Mutations in a nanobody directed at a PUL domain-containing protein

The target is a PUL domain-containing protein from fabids, with the sequence MQDYAVLLIEKKDQEDQSQVLSAALVIVEEEILEVDSEFHVLVAIGSLMLDGLVRKIALDLDVEDIAKAAKASKDAKIAEVGVDIELLTKQS

The starting nanobody, numbered sequentially rather than by an antibody scheme, is QVQLQESGGGLVQAGGSLRLSCAASGRTDSLYMMAWFRQTPGKEREFVAAIGRRKGRPLYADSVKGRLTISRGNAKNTVSLQMNVLKPDDTAVYYCAAAGLEDYYVYMYWGQGTQVTVSS

Backbone model:
């Protein structure tokens, strides 16, 4: 069974990217993560969303809610990446 | 590491229902979510539904909302997918998946898949 790890890693295959995206969205919404872990998972989500097809999938999976929660964070880095994710949701 | 075992696939008539189950075993303490994906021949594997460990809040693809329901099973480290009002388009191999987080890396584990066939 292939384990797949994403930390600021560019993905070549959209199938792999969408699988990791769905996991990242659930984990960051569901779990109480340490600040550094939450930040890096959010950066990975934003990085995956640079691909237009992956971004459409993220929108279908309610990434706008994730961005809204991140923007409300008291941690400045998390709030900043939340703004970045929100901006990506507005690109066509 | 982590093994996933699906069950409950089979042949069903359109409009019918089917319940899939998946059990995770091995090093399951690191799993933060379990999910279902599906794949038809010639297409990419498609996200269906996921459920997280702590809150248990489900996430669904738009294409299945209202017909398919993911829930945690009665046994620890199990999930189910209740499939209602099935259509021939739901015919696919359904894969159980699980994910964990180590340091900053997401790890995915996959079952072998179970065939669901919906006849008209």
């Amino acid at each position: 069974m292939q384990d797949y790890a994403v930390l600021l890693i560019e993905k070549k295959d959209q199938e792999d990217q969408s699988q990791v995206l769905s996991a990242a969205l659930v984990i960051v919404e569901e779990e109480i993560l340490e600040v550094d872990s939450e930040f890096h998972v959010l950066v990975a989500i934003g990085s995956l969303m640079l691909d237009g097809l992956v971004r459409k999938i993220a929108l279908d999976l309610d990434v706008e809610d994730i961005a809204k929660a991140a923007k409300a964070s008291k941690d400045a880095k998390i709030a900043e990446v939340g703004v970045d994710i929100e901006l990506l949701t507005k690109q066509s | 590491q982590v093994q996933l075992q699906e069950s409950g696939g089979g042949l069903v008539q359109a409009g019918g229902s089917l319940r899939l189950s998946c059990a995770a075993s091995g090093r399951t303490d690191s799993l933060y979510m379990m999910a279902w994906f599906r794949q038809t021949p010639g297409k990419e594997r498609e996200f269906v539904a996921a459920i997280g460990r702590r809150k248990g809040r489900p996430l669904y693809a738009d294409s299945v909302k209202g017909r398919l329901t993911i829930s945690r099973g009665n046994a620890k480290n199990t999930v189910s997918l209740q499939m209602n009002v099935l259509k021939p388009d739901d015919t696919a191999v359904y894969y159980c998946a699980a994910a964990g987080l180590e340091d900053y890396y997401v790890y995915m584990y996959w079952g072998q898949g179970t065939q669901v066939t919906v006849s008209s």

All structures and binding effects described here are predicted by computation, and none is measured.

The first design combines A50T, R57W and Y105L. In the binder's CDR2, A50 grazes target V26, while R57 forms a salt bridge with target E29 and a backbone hydrogen bond to E30. In CDR3, Y105 rests on target V6 and I9. The combination probably impairs binding severely, and the starting sequence remains the running best. No reliable complex emerges. Losing the charge pair with E29 may contribute, but the three effects cannot be separated.

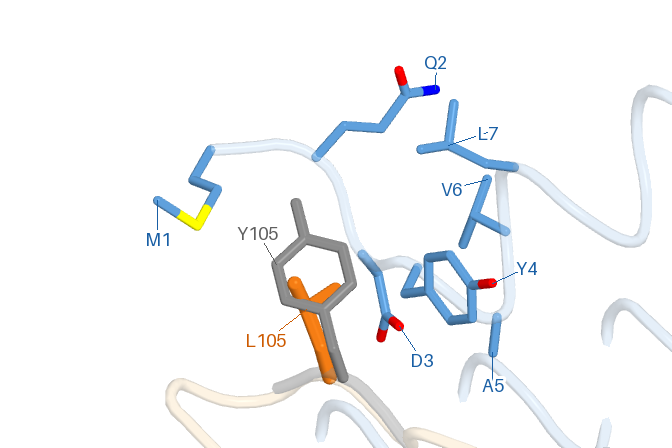
Y105L with target residues M1 to L7, showing the old side chain in gray, the new one in orange and the target in blue. Only one of the repeated predictions is pictured each time, with dashes for its possible hydrogen bonds; the description keeps to bonds found in a majority of the models.

Design 2 pairs G52R with Y109N. G52, in CDR2, lightly brushes target V26 and E30, and Y109, in CDR3, has no lasting contact. If these mutations are engineered into the binder, the target is expected to find it a far looser partner, so neither is kept. The binding geometry is unresolved. Arginine might seem suited to the nearby glutamates, but a glycine this close to the target helix may leave no room for it.

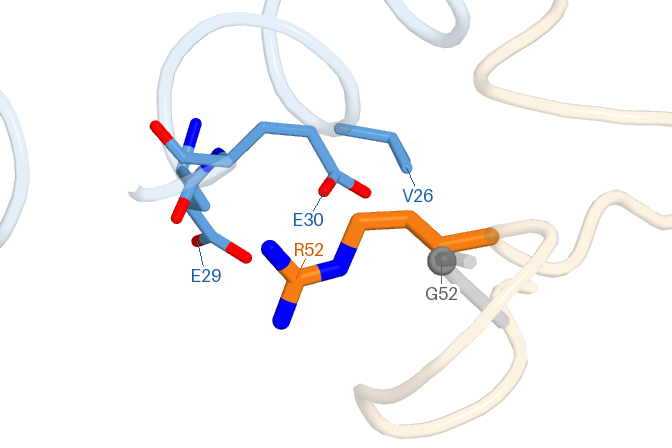
G52R with target V26, E29 and E30.

Design 3 introduces A99L and Y104L in CDR3. A99 just reaches target A23 and I27, and Y104 lies against target D36, S37 and H40. Carrying both, the binder forms a predicted interaction far weaker than that of the running best, which stands. The model cannot place it with confidence. Crowding at position 99 and loss of the ring at 104 are both plausible causes.

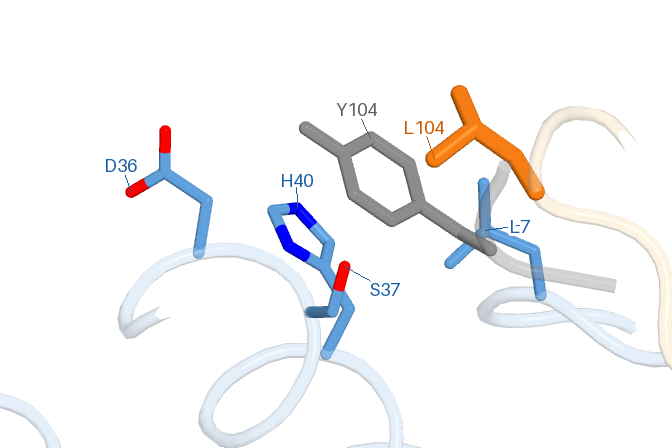
Y104L overlaid on the earlier pose, with target L7, D36, S37 and H40.

Design 4 contains G52K, Y105M and Y107N. G52 skirts target V26 and E30, Y105 covers target V6 and I9, and Y107, in CDR3, has no steady partner. In this variant, the binder's modelled hold on the target is much weaker, and the mutations are dropped. No trustworthy pose is found. Lysine, like arginine, may be too long for position 52, although either lost tyrosine could also matter.

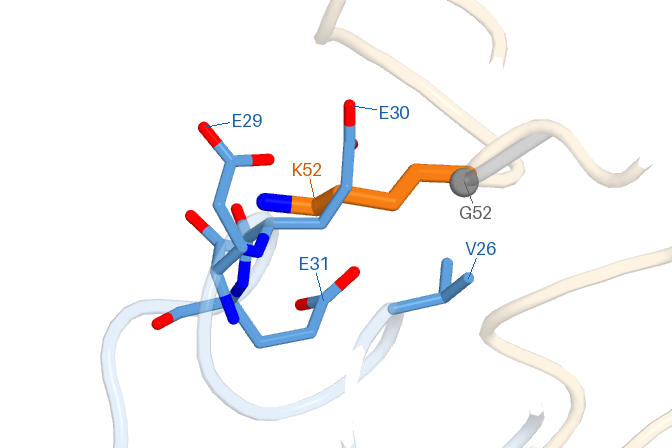
G52K overlaid on the earlier pose, with target V26, E29, E30 and E31.

Design 5 makes Y32D, L101K and Y107F. Y32, in CDR1, contacts target I27 and E31, and L101, in CDR3, nestles among target I27, L33 and V41. Y107 makes no stable contact. Assessed together, these mutations leave the binder far below the running best in predicted binding, and they are discarded. Its placement is uncertain. Charges probably suit this greasy patch poorly, since burying them sheds water without compensation, and the aspartate may also repel target E31.

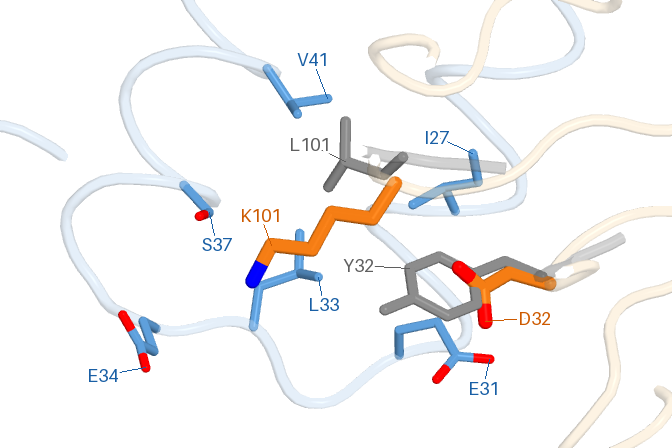
L101K and Y32D overlaid on the earlier pose, with target I27, E31, L33 and V41.

Design 6 brings together Y32W, G52D and Y104F. Y32 leans on target I27 and E31, G52 sits at the edge of V26 and E30, and Y104 meets D36, S37 and H40. This set probably weakens binding greatly and is not retained. There is no dependable complex to inspect. The aromatic exchanges are comparatively conservative, which casts suspicion on the aspartate, as it adds both bulk and negative charge beside target E30.

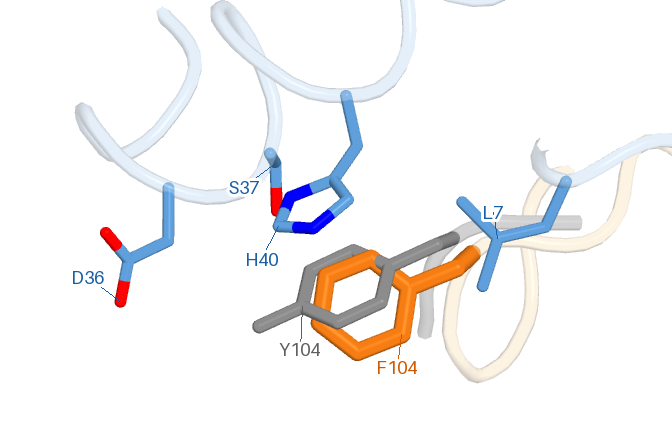
Y104F overlaid on the earlier pose, with target L7, D36, S37 and H40.

Design 7 consists of G52L, G100A and Y105G. G52 makes glancing contact with target V26 and E30, as does G100, in CDR3, with I27. Y105 sits on target V6 and I9. With these mutations built in, the target is predicted to find the binder a much looser partner, and the running best is unchanged. No pose is well supported. Two close approaches gain bulk while position 105 loses its side chain, and any of these could be responsible.

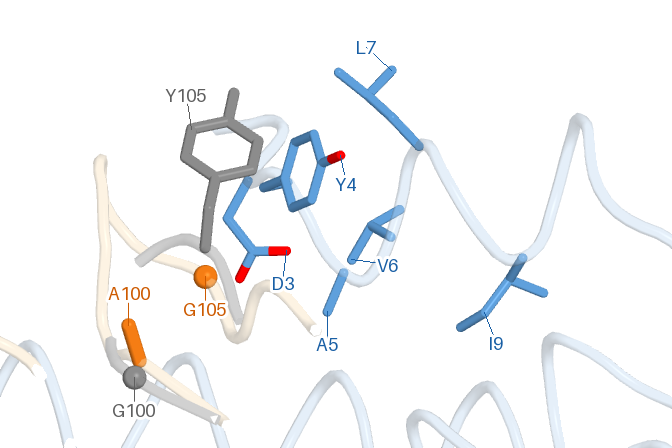
Y105G and G100A with target D3 to L7 and I9.

Design 8 combines M33F, Y105W and Y109F. M33, in CDR1, touches target A23 and V26, Y105 touches V6 and I9, and Y109 has no regular contact. Carrying these mutations, the binder forms a computed interaction stronger than that of the running best, and all three go forward. F33 spreads across target S22, A23, V26 and I27, W105 lies on L7 and L8, and F109 remains uninvolved. Broader nonpolar contact may outweigh the loss of a salt bridge between binder R53 and target E31, though no single mutation can be credited.

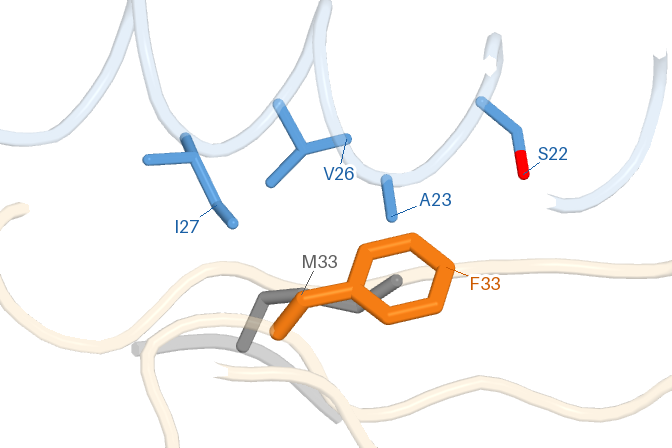
M33F with target S22, A23, V26 and I27.

Design 9 adds G52R, R53W and A99F. G52 borders target V26 and E30, R53, in CDR2, makes a backbone hydrogen bond to E30, and A99 grazes A23. In this variant, the binder's predicted hold is far weaker, so design 8 remains the running best. The complex is not reliably modelled. Large side chains replace two very small ones near the target helix, which may prevent close approach whatever the tryptophan does.

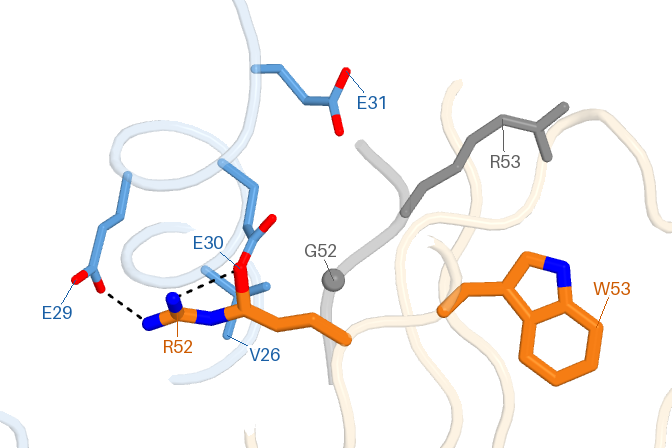
G52R and R53W with target V26, E29, E30 and E31.

Design 10 makes F33L, R54G and Y104S. F33 covers target S22, A23, V26 and I27. R54, in CDR2, hydrogen-bonds with target E30 and E31 and rests against E30 and I32, while Y104 contacts D36 and H40. On assessment, the binder is predicted to underperform the running best by a wide margin, and the set is rejected. No credible pose results. Every mutation shrinks a contacting side chain, so too much of the interface may be removed at once.

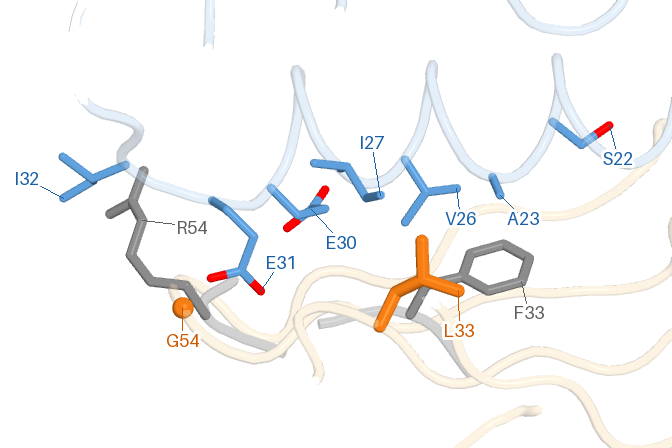
F33L and R54G with target S22, A23, V26, I27, E30, E31 and I32.

Design 11 pairs Y104L with F109L. Y104 lies against target D36 and H40, and F109 has no persistent contact. The pair probably impairs binding and is not carried forward. L104 touches target Y4, S37 and H40 but not D36, L109 makes no steady contact, and binder R53 regains its salt bridge with target E31. These contacts do not clearly explain the decline, which could reflect the loss of either aromatic ring.

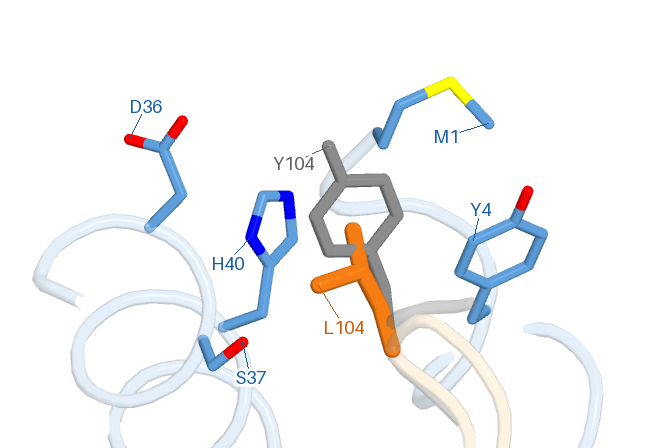
Y104L with target M1, Y4, D36, S37 and H40.

Design 12 introduces R53W and W105I along with the reversion F33M. F33 spans target S22, A23, V26 and I27, R53 bonds to E30 through its backbone, and W105 rests on L7 and L8. If these mutations are engineered in, the target is expected to find the binder a far tighter partner, and this becomes the running best. The pose shifts. I105 settles among target Y4, V20, A24 and V41, M33 touches only V26, and W53 keeps the backbone bond. Binder Y32 gains a hydrogen bond to the backbone of target A23 and trades contact with E31 for I32. Binder K55 pairs with target E31, while R54 gives up some contact with E30 and E31. An aliphatic residue at 105 may favor this seating by fitting a hydrophobic pocket, but its effect is not isolated.

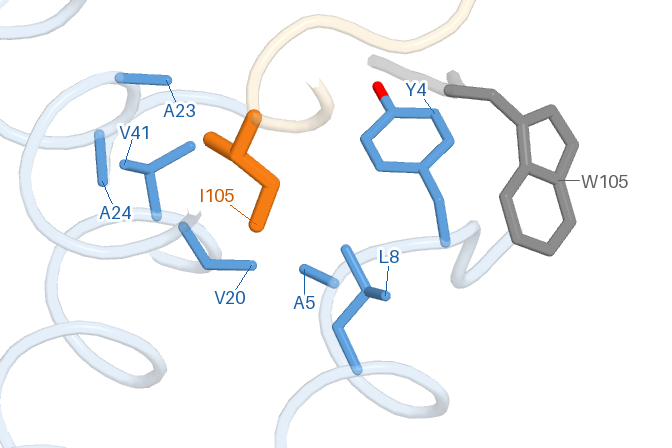
W105I, with the old binder overlaid on the new pose, near target Y4, V20, A24 and V41.

Design 13 contains K55L, Y104P and Y107T. K55, in CDR2, lies along target E30, bonds to it through the backbone and forms a salt bridge with E31. Y104 now contacts target Y4, I27, L33 and V41, while Y107 lies on Q19 and A23 and hydrogen-bonds to S22. Carrying these mutations, the binder forms a modelled interaction far weaker than that of the running best, so design 12 stays. Its position is poorly defined. A charge pair and two engaged rings disappear, and proline may also distort CDR3.

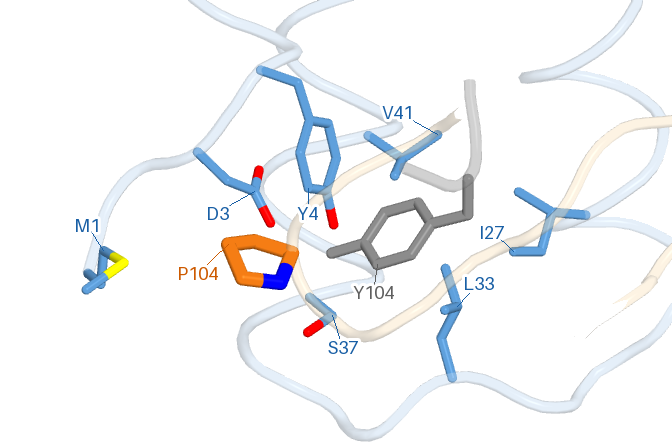
Y104P overlaid on the earlier pose, with target Y4, I27, L33 and V41.

Design 14 makes M33L, L59R and I105Y. M33 touches target V26, L59, in CDR2, touches L61, and I105 occupies the pocket of Y4, V20, A24 and V41. In this variant, the binder's computed hold is much weaker, and none of the mutations is kept. The pose moves, and Y105 lies outside the pocket, on target L8. L33 contacts target A23, V26 and I27, and R59 leaves L61 for V26 and a salt bridge with E29. Binder Y32 and W53 lose their hydrogen bonds to target A23 and E30. Tyrosine may be too large for the pocket, and the new contacts apparently do not compensate.

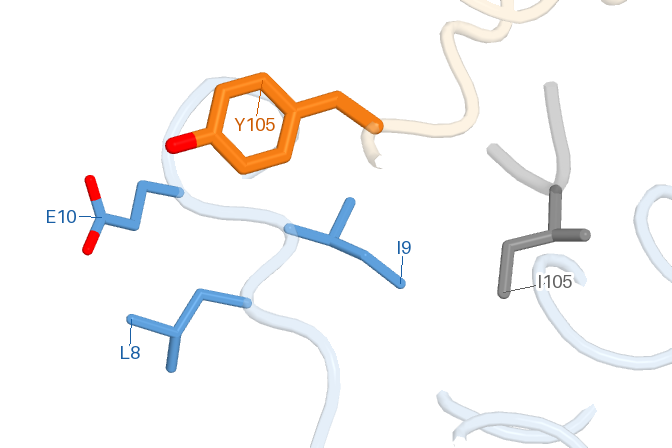
I105Y, with the old binder overlaid on the new pose, near target L8, I9 and E10.

Design 15 combines G52T, I105L and Y107N. G52 brushes target V26 and E30, I105 meets Y4, V20, A24 and V41, and Y107 engages Q19, S22 and A23. Once assessed, the binder falls far short of the running best in predicted binding, and the set is dropped. No convincing complex forms in the model. Leucine closely resembles isoleucine, so crowding at 52 or loss of the ring at 107 seems the likelier cause.

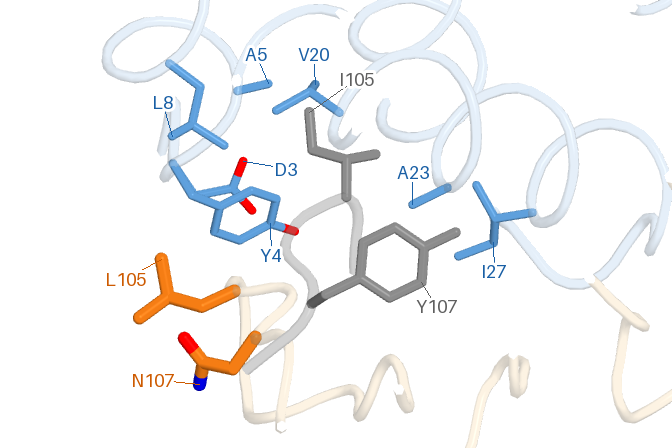
I105L and Y107N overlaid on the earlier pose, with target Y4, V20, A23 and I27.

Design 16 introduces D103N and V106D, at CDR3 positions with no steady target contact. The pair probably impairs binding severely, leaving design 12 as the running best. The pose is undetermined, and direct contacts offer no explanation. These residues may shape the loop, or a new charge may be poorly tolerated next to its hydrophobic contacts.

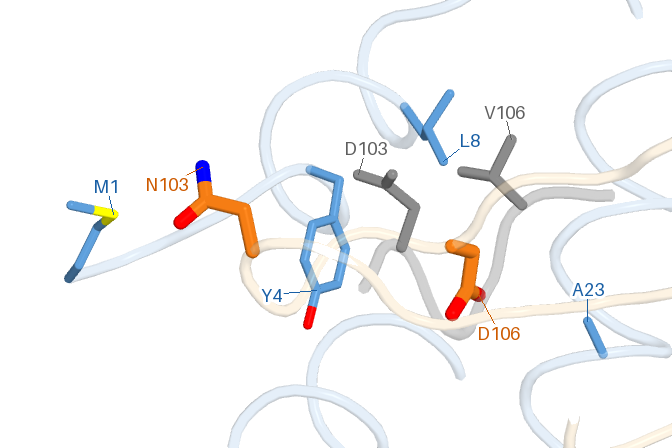
V106D and D103N overlaid on the earlier pose, with target M1, Y4, L8 and A23.

Design 17 consists of L31I, G52Y and Y107Q. L31, in CDR1, has no lasting contact, G52 just reaches target V26 and E30, and Y107 lies over Q19 and A23 while bonding to S22. If the binder receives these mutations, the target is predicted to find it a far looser partner, so they are set aside. Again the binder cannot be placed reliably. Tyrosine probably overfills position 52, and glutamine may not replace the flat ring at 107.

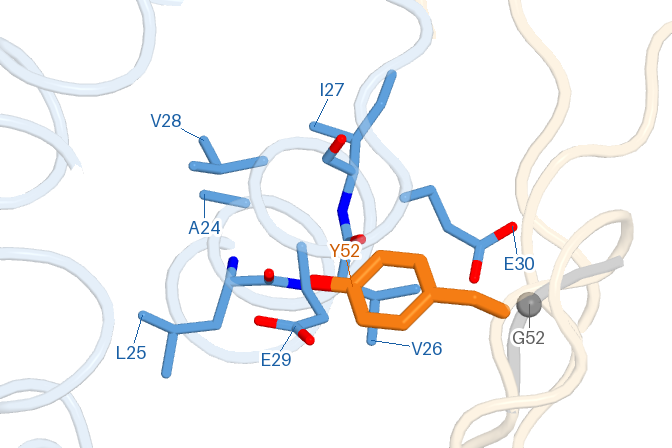
G52Y overlaid on the earlier pose, with target A24 to E30.

Design 18 pairs L59F with I105L. L59 contacts target L61, and I105 sits among Y4, V20, A24 and V41. Carrying both, the binder forms a predicted interaction stronger than that of the running best and replaces it. F59 retains target L61 and extends to L25, V26 and E29, while L105 keeps V20, A24 and V41 but not Y4. Binder R57 gains a salt bridge with target D62 and contact with D65, and binder R45 loses its packing against target E15. The ring's wider reach plausibly helps, although the two mutations are not separated. Leucine is evidently acceptable at 105 here, which points to the accompanying mutations in design 15.

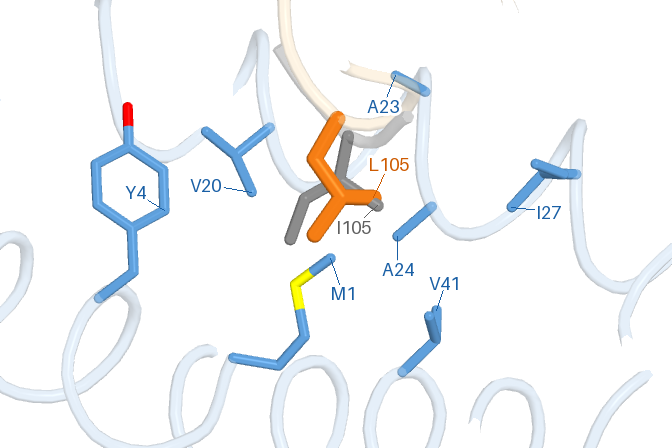
I105L with target Y4, V20, A24 and V41.

Design 18 is the overall best, with a confidently modelled interface and far better predicted binding than the start. It differs from the start by R53W, L59F, Y105L and Y109F, and its sequence is QVQLQESGGGLVQAGGSLRLSCAASGRTDSLYMMAWFRQTPGKEREFVAAIGWRKGRPFYADSVKGRLTISRGNAKNTVSLQMNVLKPDDTAVYYCAAAGLEDYLVYMFWGQGTQVTVSS

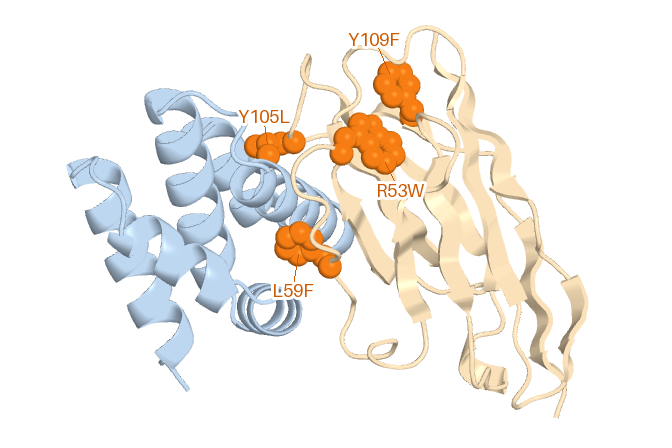
The final complex, with the target in pale blue, the binder in pale orange and the side chains that differ from the start as orange spheres.

The predictions favor a binder that covers the target helix from Q19 to E30 and its neighboring nonpolar patches. They favor leucine or isoleucine at binder position 105, against target V20, A24 and V41, and phenylalanine at 59, against target L25, V26 and L61. Binder Y32 and Y104 supply rings around target I27, Y107 supplies a ring and a hydrogen bond at Q19 to A23, and M33 meets V26. Framework residues F37, F47 and W110 add contact with target Q19, S22 and L61.

The target's acidic edge appears to suit a basic CDR2. Binder R54 and K55 pair with target E31, and R57 with target E29, D62 and D65, while the backbone of binder residues 53 to 56 hydrogen-bonds to target E30. Glycine is the safest choice at 52, since every design replacing it fares far worse in prediction, albeit always with other mutations. With the same caveat, the predictions discourage enlarging binder A99, replacing Y104 or Y107, stripping the basic residues at 54, 55 and 57, and introducing charges at 32, 101 or 106.